Q: The target is the transcription regulator PadR N-terminal domain-containing protein from Gemmatimonas sp. SG8_17.

Target sequence: MGRRQATDEASTLTPLMFQILVALSQGERHGYAIMQEIEERTGGAFTIGAGSLYRSIKQLVDARFIVELEETSPAHRQRRHYRLTPAGRKRAKLEARVFGDMVEWARDARLLDPYKA

Starting minibinder: SPEELERAQIMMDFLYFIMKTAAKNAGPEELRKVFLKVLDILKIMIKKLSGEARDQVEQFYDFVLDALEQ

Backbone model:
């Protein structure tokens, strides 16, 4: 039980949270651009809801992995954008390594393209 | 309130699901009509919401506008 709570508080990212961090690794983006990149990269394999997106964004902001940037122009009141923090970048690198290890395990188990093996 | 925010998030998820379903199955004219109806619903929600719930729904409204203009 304590292990699960520590995981929830300290280290567990949902797949959507990880994807948001990756999308922001290339630069500041609006929520719309984040959603477009995730859908493009996954071929629409993930169903991404607006509520899920903003819930994940709020969690990442609360964890200080990303920051919300406000537009100073009234003409851009409709647009908020986000930036990856150094802590968020560090966390994304950790998570990417974990997923990379899992992919290598799947490769060893011949779940990936056998042509290349 | 936490309940108000959660209800707003559930509604946004439902509306986005409708938009994606229409994008796969509808032609351009019907898709545009769906997006416009979603915007109308979001306007109504914004008038009734406050605080963080309203803020998130306003951001989703902007998202739908951006998608419609593409």
């Amino acid at each position: 039980m304590g292990r699960r709570q520590a995981t929830d508080e300290a280290s567990t990212l949902t797949p959507l949270m990880f994807q948001i961090l990756v999308a922001l690794s290339q630069g500041e983006r609006h929520g719309y651009a984040i959603m477009q990149e995730i859908e493009e990269r996954t071929g629409g394999a993930f169903t991404i809801g607006a509520g899920s997106l903003y819930r994940s964004i709020k969690q990442l902001v609360d964890a200080r992995f990303i920051v919300e940037l406000e537009e100073t122009s009234p003409a851009h009141r409709q647009r908020r954008h986000y930036r990856l923090t150094p802590a968020g970048r560090k966390r994304a690198k950790l998570e990417a390594r974990v997923f990379g290890d899992m992919v290598e395990w799947a490769r060893d188990a011949r779940l990936l393209d056998p042509y290349k093996a | 309130s936490p309940e108000e925010l959660e209800r707003a998030q559930i509604m946004m998820d439902f509306l986005y699901f409708i938009m994606k379903t229409a994008a796969k199955n509808a032609g351009p004219e019907e898709l545009r009509k769906v997006f416009l109806k979603v915007l109308d619903i979001l306007k109504i929600m914004i008038k009734k919401l406050s605080g963080e719930a309203r803020d998130q729904v306003e951001q989703f409204y902007d998202f739908v506008l951006d998608a419609l203009e593409q």

A: Every structure and binding outcome here is a computed prediction, not a measurement.

Q: Round 1 makes Gln56Ile/Asp62Pro/Gln70Ser in the binder's helix 3 and tail. The starting design has no reliable pose to read contacts from. Any binding benefit?

A: Yes, a large predicted benefit, and this becomes the baseline. Ile56 rests against target Tyr54, Pro62 meets target Arg79, and Ser70 hydrogen-bonds to target Tyr32. A hydrophobic side chain plausibly suits the Tyr54 ring, but no single substitution can take the credit.

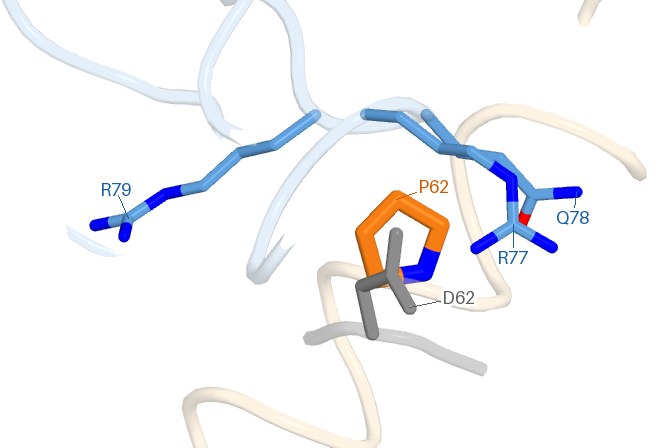
Asp62Pro, with the old side chain gray, the new one orange, and target Arg77, Gln78 and Arg79 blue. In every panel, a dashed line is a polar contact in that particular model; the text counts only contacts that most of the models share.

Q: Round 2 makes Gln9Tyr/Glu52Asp/Gln59Ala/Asp66Asn. In helix 1, Gln9 contacts target Gly51, Ser52 and Arg55. In helix 3, Glu52 touches target Lys58, Gln59 target Tyr54 and Arg80, and Asp66 target Tyr32 and Arg79. Could this weaken the interaction?

A: Unlikely; it is predicted to strengthen it greatly, and all four carry forward. Tyr9 lies against target Gly51, Tyr54 and Arg55, while Ala59 stays on Tyr54. Asp52 forms a salt bridge with target Lys58, and Asn66 hydrogen-bonds to target His30 and Arg79. Together they may enclose Tyr54 better and improve polar pairing around it.

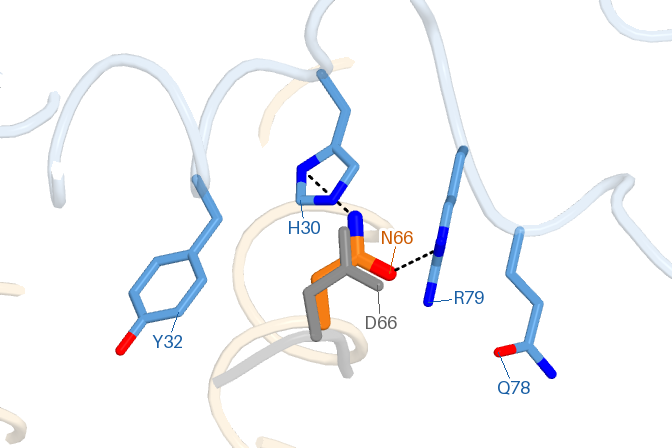
Asp66Asn beside target His30, Tyr32, Gln78 and Arg79.

Q: Round 3 makes Tyr16Asp/Ala59Ile/Phe63Trp/Asn66Gln. Besides changing Ala59 and Asn66, it replaces Tyr16, which contacts target Met35, Glu39, Gly49 and Ala50, and Phe63, nestled among target Gly31, Tyr32, Met35, Leu53 and Tyr54. True or false: it no longer binds as well as the baseline.

A: True, predicted binding is far weaker. Asp16 reaches only target Ala50, Trp63 only target Tyr32, and Gln66 loses target His30, though Ile59 adds target Arg80. Lost aromatic packing is a likely cause.

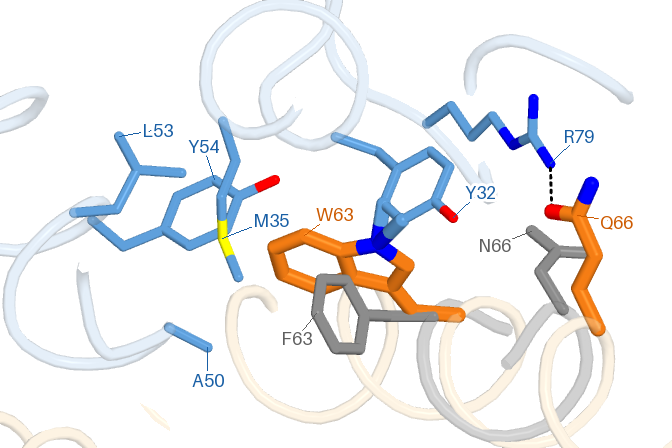
Phe63Trp/Asn66Gln near target Tyr32, Met35, Tyr54 and Arg79, with the old binder laid onto the new pose.

Q: Round 4 makes Leu5Asp/Tyr9Gln/Phe17Tyr/Pro62Asp. Leu5 grazes target Lys58, Tyr9 covers target Gly51, Tyr54 and Arg55, Phe17 has no lasting contact, and Pro62 meets target Gln78, Arg79 and Arg80. Any benefit?

A: None. The set is a large predicted liability. Asp62 pairs with target Arg80, but Asp5 loses contact, and both Gln9 and binder Met12 leave target Tyr54. Helix 1 probably sits less snugly.

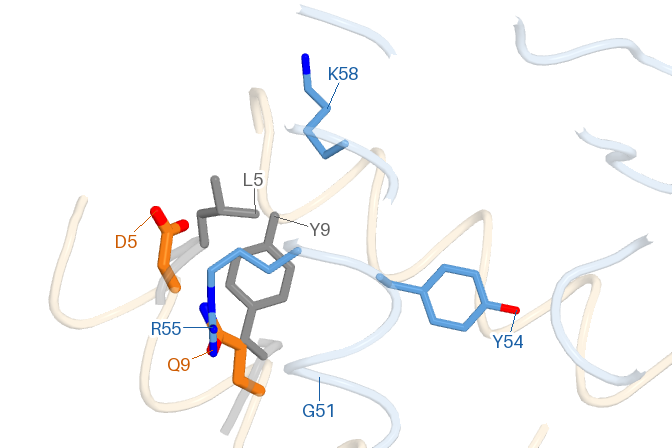
Tyr9Gln/Leu5Asp with target Gly51, Tyr54, Arg55 and Lys58.

Q: Round 5 makes Met12Gln/Pro62Asp/Asn66Glu. Met12 touches target Ala50, Gly51 and Tyr54, Pro62 lies along target Gln78 to Arg80, and Asn66 hydrogen-bonds to target His30 and Arg79. Could this weaken binding?

A: Unlikely; predicted binding is similar, so the baseline stays. Gln12 retains only target Ala50, while Asp62 hydrogen-bonds to the backbone of target Arg80 and Glu66 forms a salt bridge with target Arg79. Polar gains may offset lost packing.

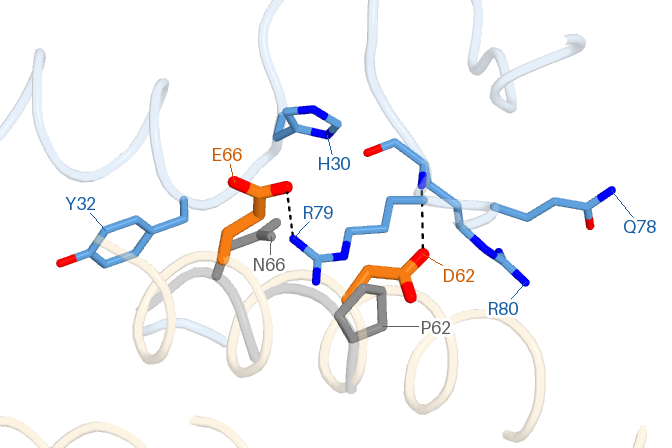
Asn66Glu/Pro62Asp with target His30, Tyr32, Arg79 and Arg80.

Q: Round 6 makes Asp13Glu/Ala67Asp/Ser70Gln. Asp13, in helix 1, hydrogen-bonds to the target backbone at Ala50, Gly51 and Ser52. Ala67 rests on target Tyr32, which Ser70 brushes. True or false: this binds less well than the baseline.

A: True, far less well in the prediction, with no reliable pose. Glutamate may be too long for that backbone site, or Asp67 too polar for the ring; their effects can't be separated.

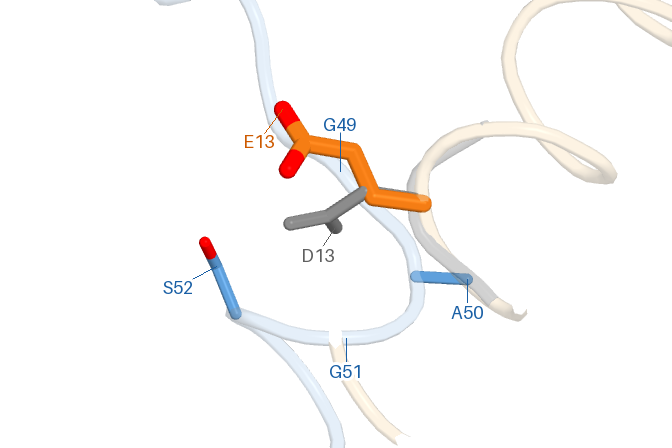
Asp13Glu near target Gly49 to Ser52, with the variant laid onto the earlier design's pose.

Q: Round 7 makes Pro62Asp alone, replacing the proline against target Gln78, Arg79 and Arg80. Any binding benefit?

A: Yes, a predicted benefit, making this the baseline. The restored Asp62 touches target Arg79 and hydrogen-bonds to the Arg80 backbone. Aspartate plausibly suits this positive strand and strains helix 3 less than proline. Round 1 may therefore have gained despite its proline.

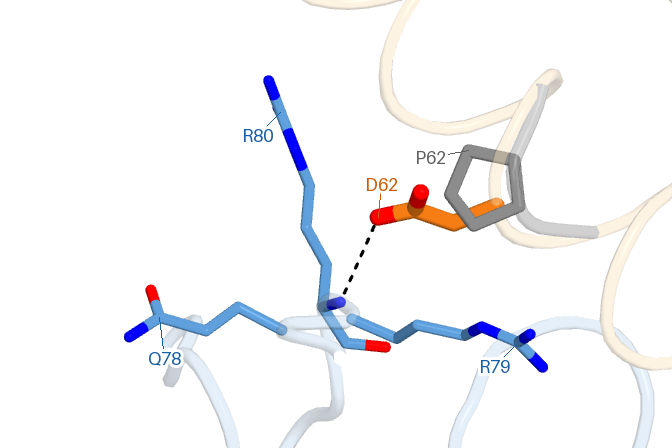
Pro62Asp beside target Gln78, Arg79 and Arg80.

Q: Round 8 makes Leu5Phe, early in helix 1, where Leu5 now leans on target Lys58. Could it weaken the interaction?

A: Yes, it is predicted to weaken it greatly. Phe5 only skims Lys58, binder Asp52 loses its packing there, and binder Ile56 leaves target Tyr54. The bulkier ring may disturb how its neighbours sit.

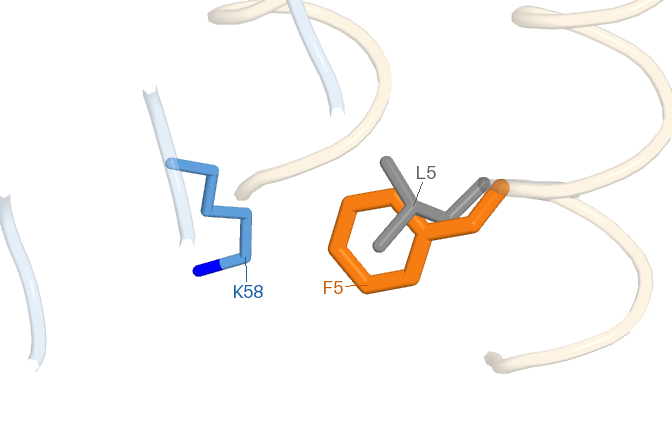
Leu5Phe beside target Lys58.

Q: Round 9 makes Asp52Leu/Phe63Tyr/Glu69Ala along helix 3. Asp52 pairs with target Lys58, Phe63 fills the pocket around target Met35, and Glu69 pairs with target Arg77 and Arg79. True or false: binding falls below the baseline.

A: True, predicted binding falls far below, and no dependable pose emerges. Removing the acids sacrifices salt bridges at both ends of the helix, which could compound any cost from Tyr63.

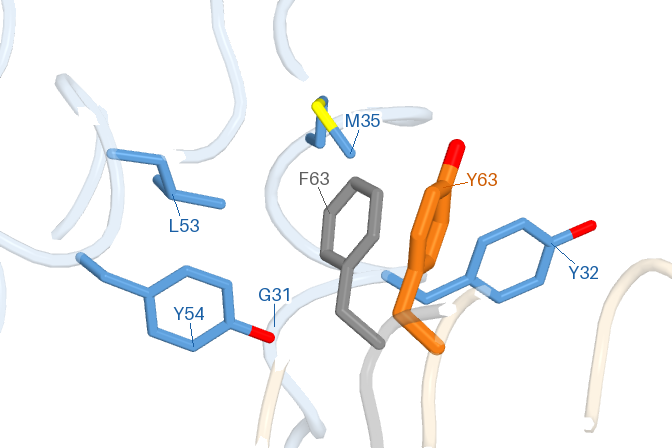
Phe63Tyr with target Gly31, Tyr32, Met35, Leu53 and Tyr54.

Q: Round 10 makes Tyr9Gln/Asp13Lys/Leu65Lys/Ala67Lys. Tyr9 and Asp13 contact the target between Gly49 and Arg55, Leu65 grazes target Arg77 and Arg79, and Ala67 meets target Tyr32. Any benefit?

A: None. It's a large predicted liability, leaving no trustworthy pose. The lysines bring positive charge toward an arginine-rich surface, and Lys13 probably cannot reproduce aspartate's hydrogen bonds.

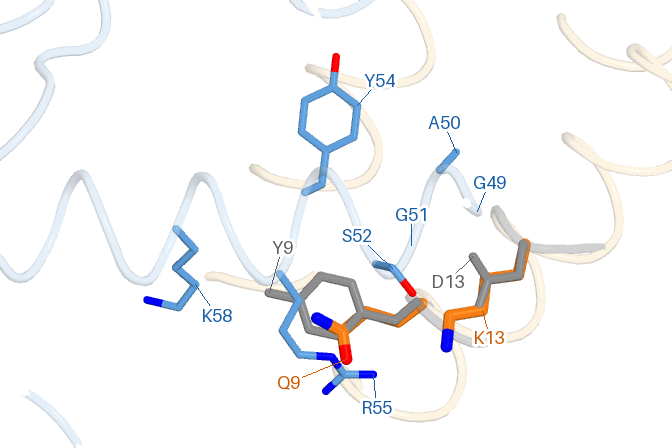
Asp13Lys/Tyr9Gln near target Gly49 to Ser52, Tyr54 and Arg55, with the variant laid onto the earlier design's pose.

Q: Round 11 makes Phe17Leu/Phe35Tyr/Ile44Glu in binder helices 1 and 2. None of the three steadily touches the target. Could this weaken binding?

A: Unlikely; it is expected to stay similar, and the baseline stands. The replacements also make no lasting contact, which probably explains the tolerance.

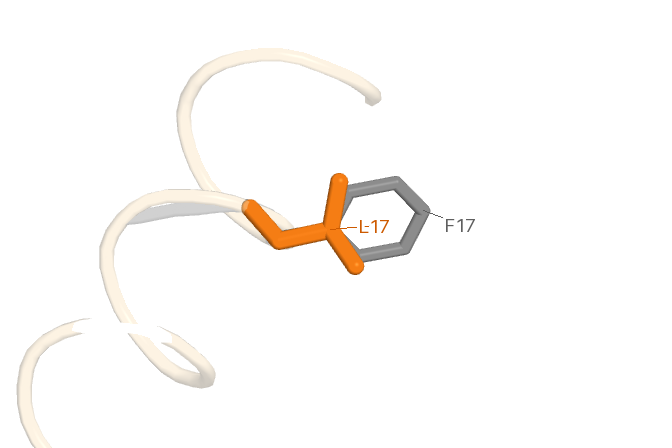
Phe17Leu, with no target residue close enough to draw.

Q: Round 12 makes Asp13Glu/Phe63Val/Leu65Val. Asp13 holds the target backbone at Ala50 to Ser52, Phe63 occupies its pocket, and Leu65 brushes target Arg77 and Arg79. True or false: this no longer matches the baseline.

A: True, predicted binding is far weaker, without a reliable pose. Valine may underfill the pocket, and Glu13 may again overreach, though neither is tested alone.

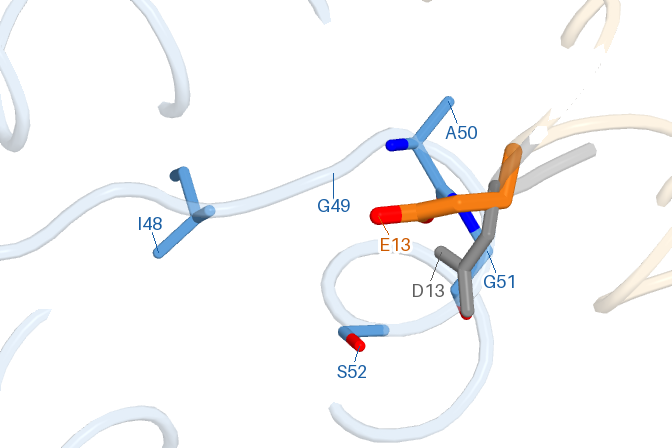
Asp13Glu with target Ile48 to Ser52.

Q: Round 13 makes Thr21Ile, at a helix 1 position with no regular target partner. Any binding benefit?

A: No predicted benefit, no harm, so it isn't kept. Ile21 likewise stays off the target. Binder Asp52 loses its packing against target Lys58, apparently at little cost.

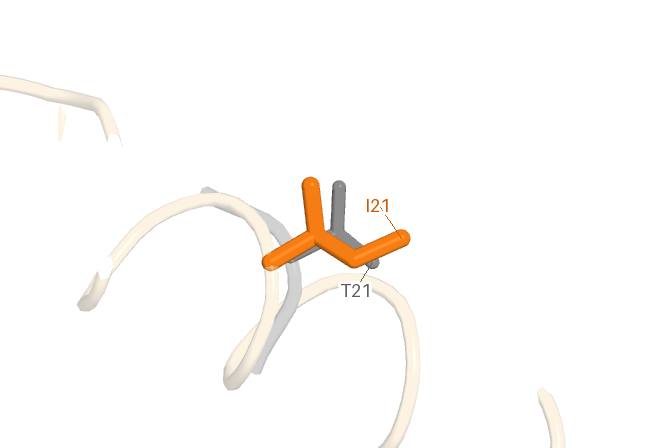
Thr21Ile, with no target residue near enough to show.

Q: Round 14 makes Glu69Asp, shortening the acid that bridges to target Arg77 and Arg79. Could it weaken the interaction?

A: Unlikely; modelled binding is similar, and the baseline keeps Glu69. Asp69 retains the bridge to Arg77, while binder Asp62 gains a hydrogen bond to the Arg79 backbone, perhaps compensating for the lost bridge.

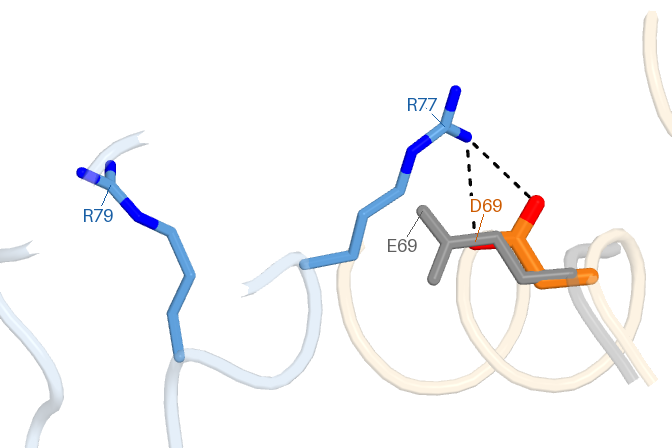
Glu69Asp beside target Arg77 and Arg79.

Q: Round 15 makes Phe63Tyr alone, where Phe63 touches target Gly31, Tyr32, Met35, Leu53 and Tyr54. True or false: it binds less well than the baseline.

A: True, it is predicted to bind less well. Tyr63 touches the same residues, so the contacts don't explain the drop. Burying a hydroxyl without a good partner is one possibility.

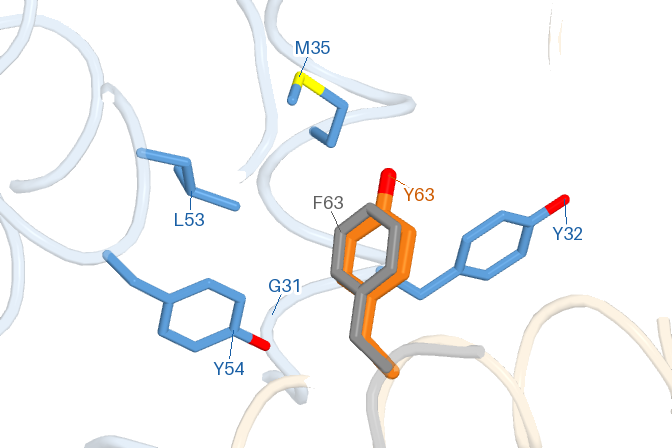
Phe63Tyr among target Gly31, Tyr32, Met35, Leu53 and Tyr54.

Q: Round 16 makes Leu5Ile/Asp55Gln/Phe60Tyr/Leu65Glu. Leu5 meets target Lys58, Asp55 pairs with target Arg80 but sits near target Glu68, Phe60 touches target Ala50, and Leu65 skims target Arg77 and Arg79. Any benefit?

A: None. It's a large predicted liability. Ile5 and Glu65 make no steady contact, and Gln55 hardly reaches Arg80. Tyr60 gains target Tyr54, but binder Ile56 loses it. The lost bridge and packing may outweigh any relief from repulsion by Glu68.

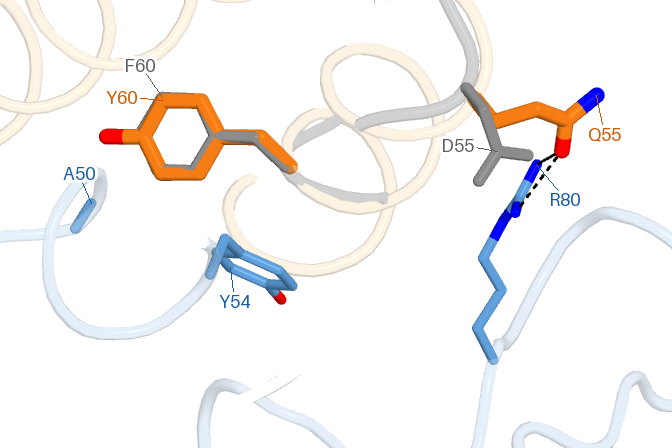
Phe60Tyr/Asp55Gln with target Ala50, Tyr54 and Arg80.

Q: Which design comes out best overall?

A: The round 7 baseline, which differs from the start by Gln9Tyr/Glu52Asp/Gln56Ile/Gln59Ala/Asp66Asn/Gln70Ser. It has a confidently modelled interface and far better predicted binding than the start.

Final sequence: SPEELERAYIMMDFLYFIMKTAAKNAGPEELRKVFLKVLDILKIMIKKLSGDARDIVEAFYDFVLNALES

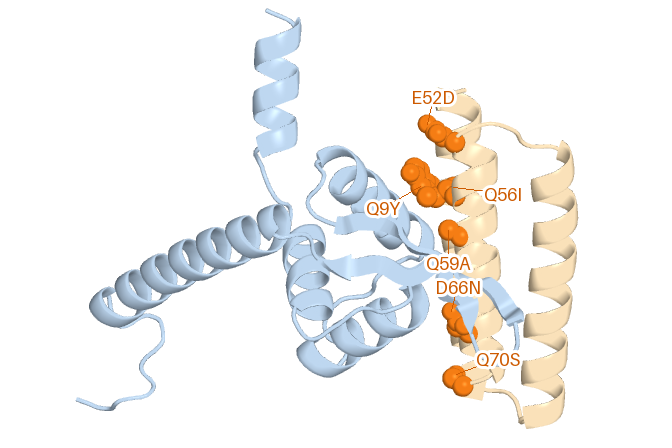
The final complex, with the target pale blue, the binder pale orange, and side chains that differ from the start as orange spheres.

Q: What does this target want from a binder?

A: The predictions favor a closely fitted centre on binder helices 1 and 3. Phe63 fills the pocket by target Met35, with Tyr16 alongside, while binder Tyr9, Met12, Ile56 and a small Ala59 surround target Tyr54. A short acid, Asp13, meets the target backbone at Ala50 to Ser52.

Around that centre, they favor acids facing the target's basic residues: binder Glu6 toward Arg55, Asp52 toward Lys58, and Asp55, Glu58, Asp62 and Glu69 along the Arg77 to Arg80 strand. Binder position 66 seems to accept asparagine or glutamate.

Single substitutions argue against phenylalanine at binder position 5, where leucine does better, and against proline at 62 and tyrosine at 63. Combined ones suggest, less certainly, keeping Tyr9, Asp13 and Tyr16, preserving the acids, and avoiding charge at 67. The changes tried away from the interface, at 17, 21, 35 and 44, bring no predicted gain.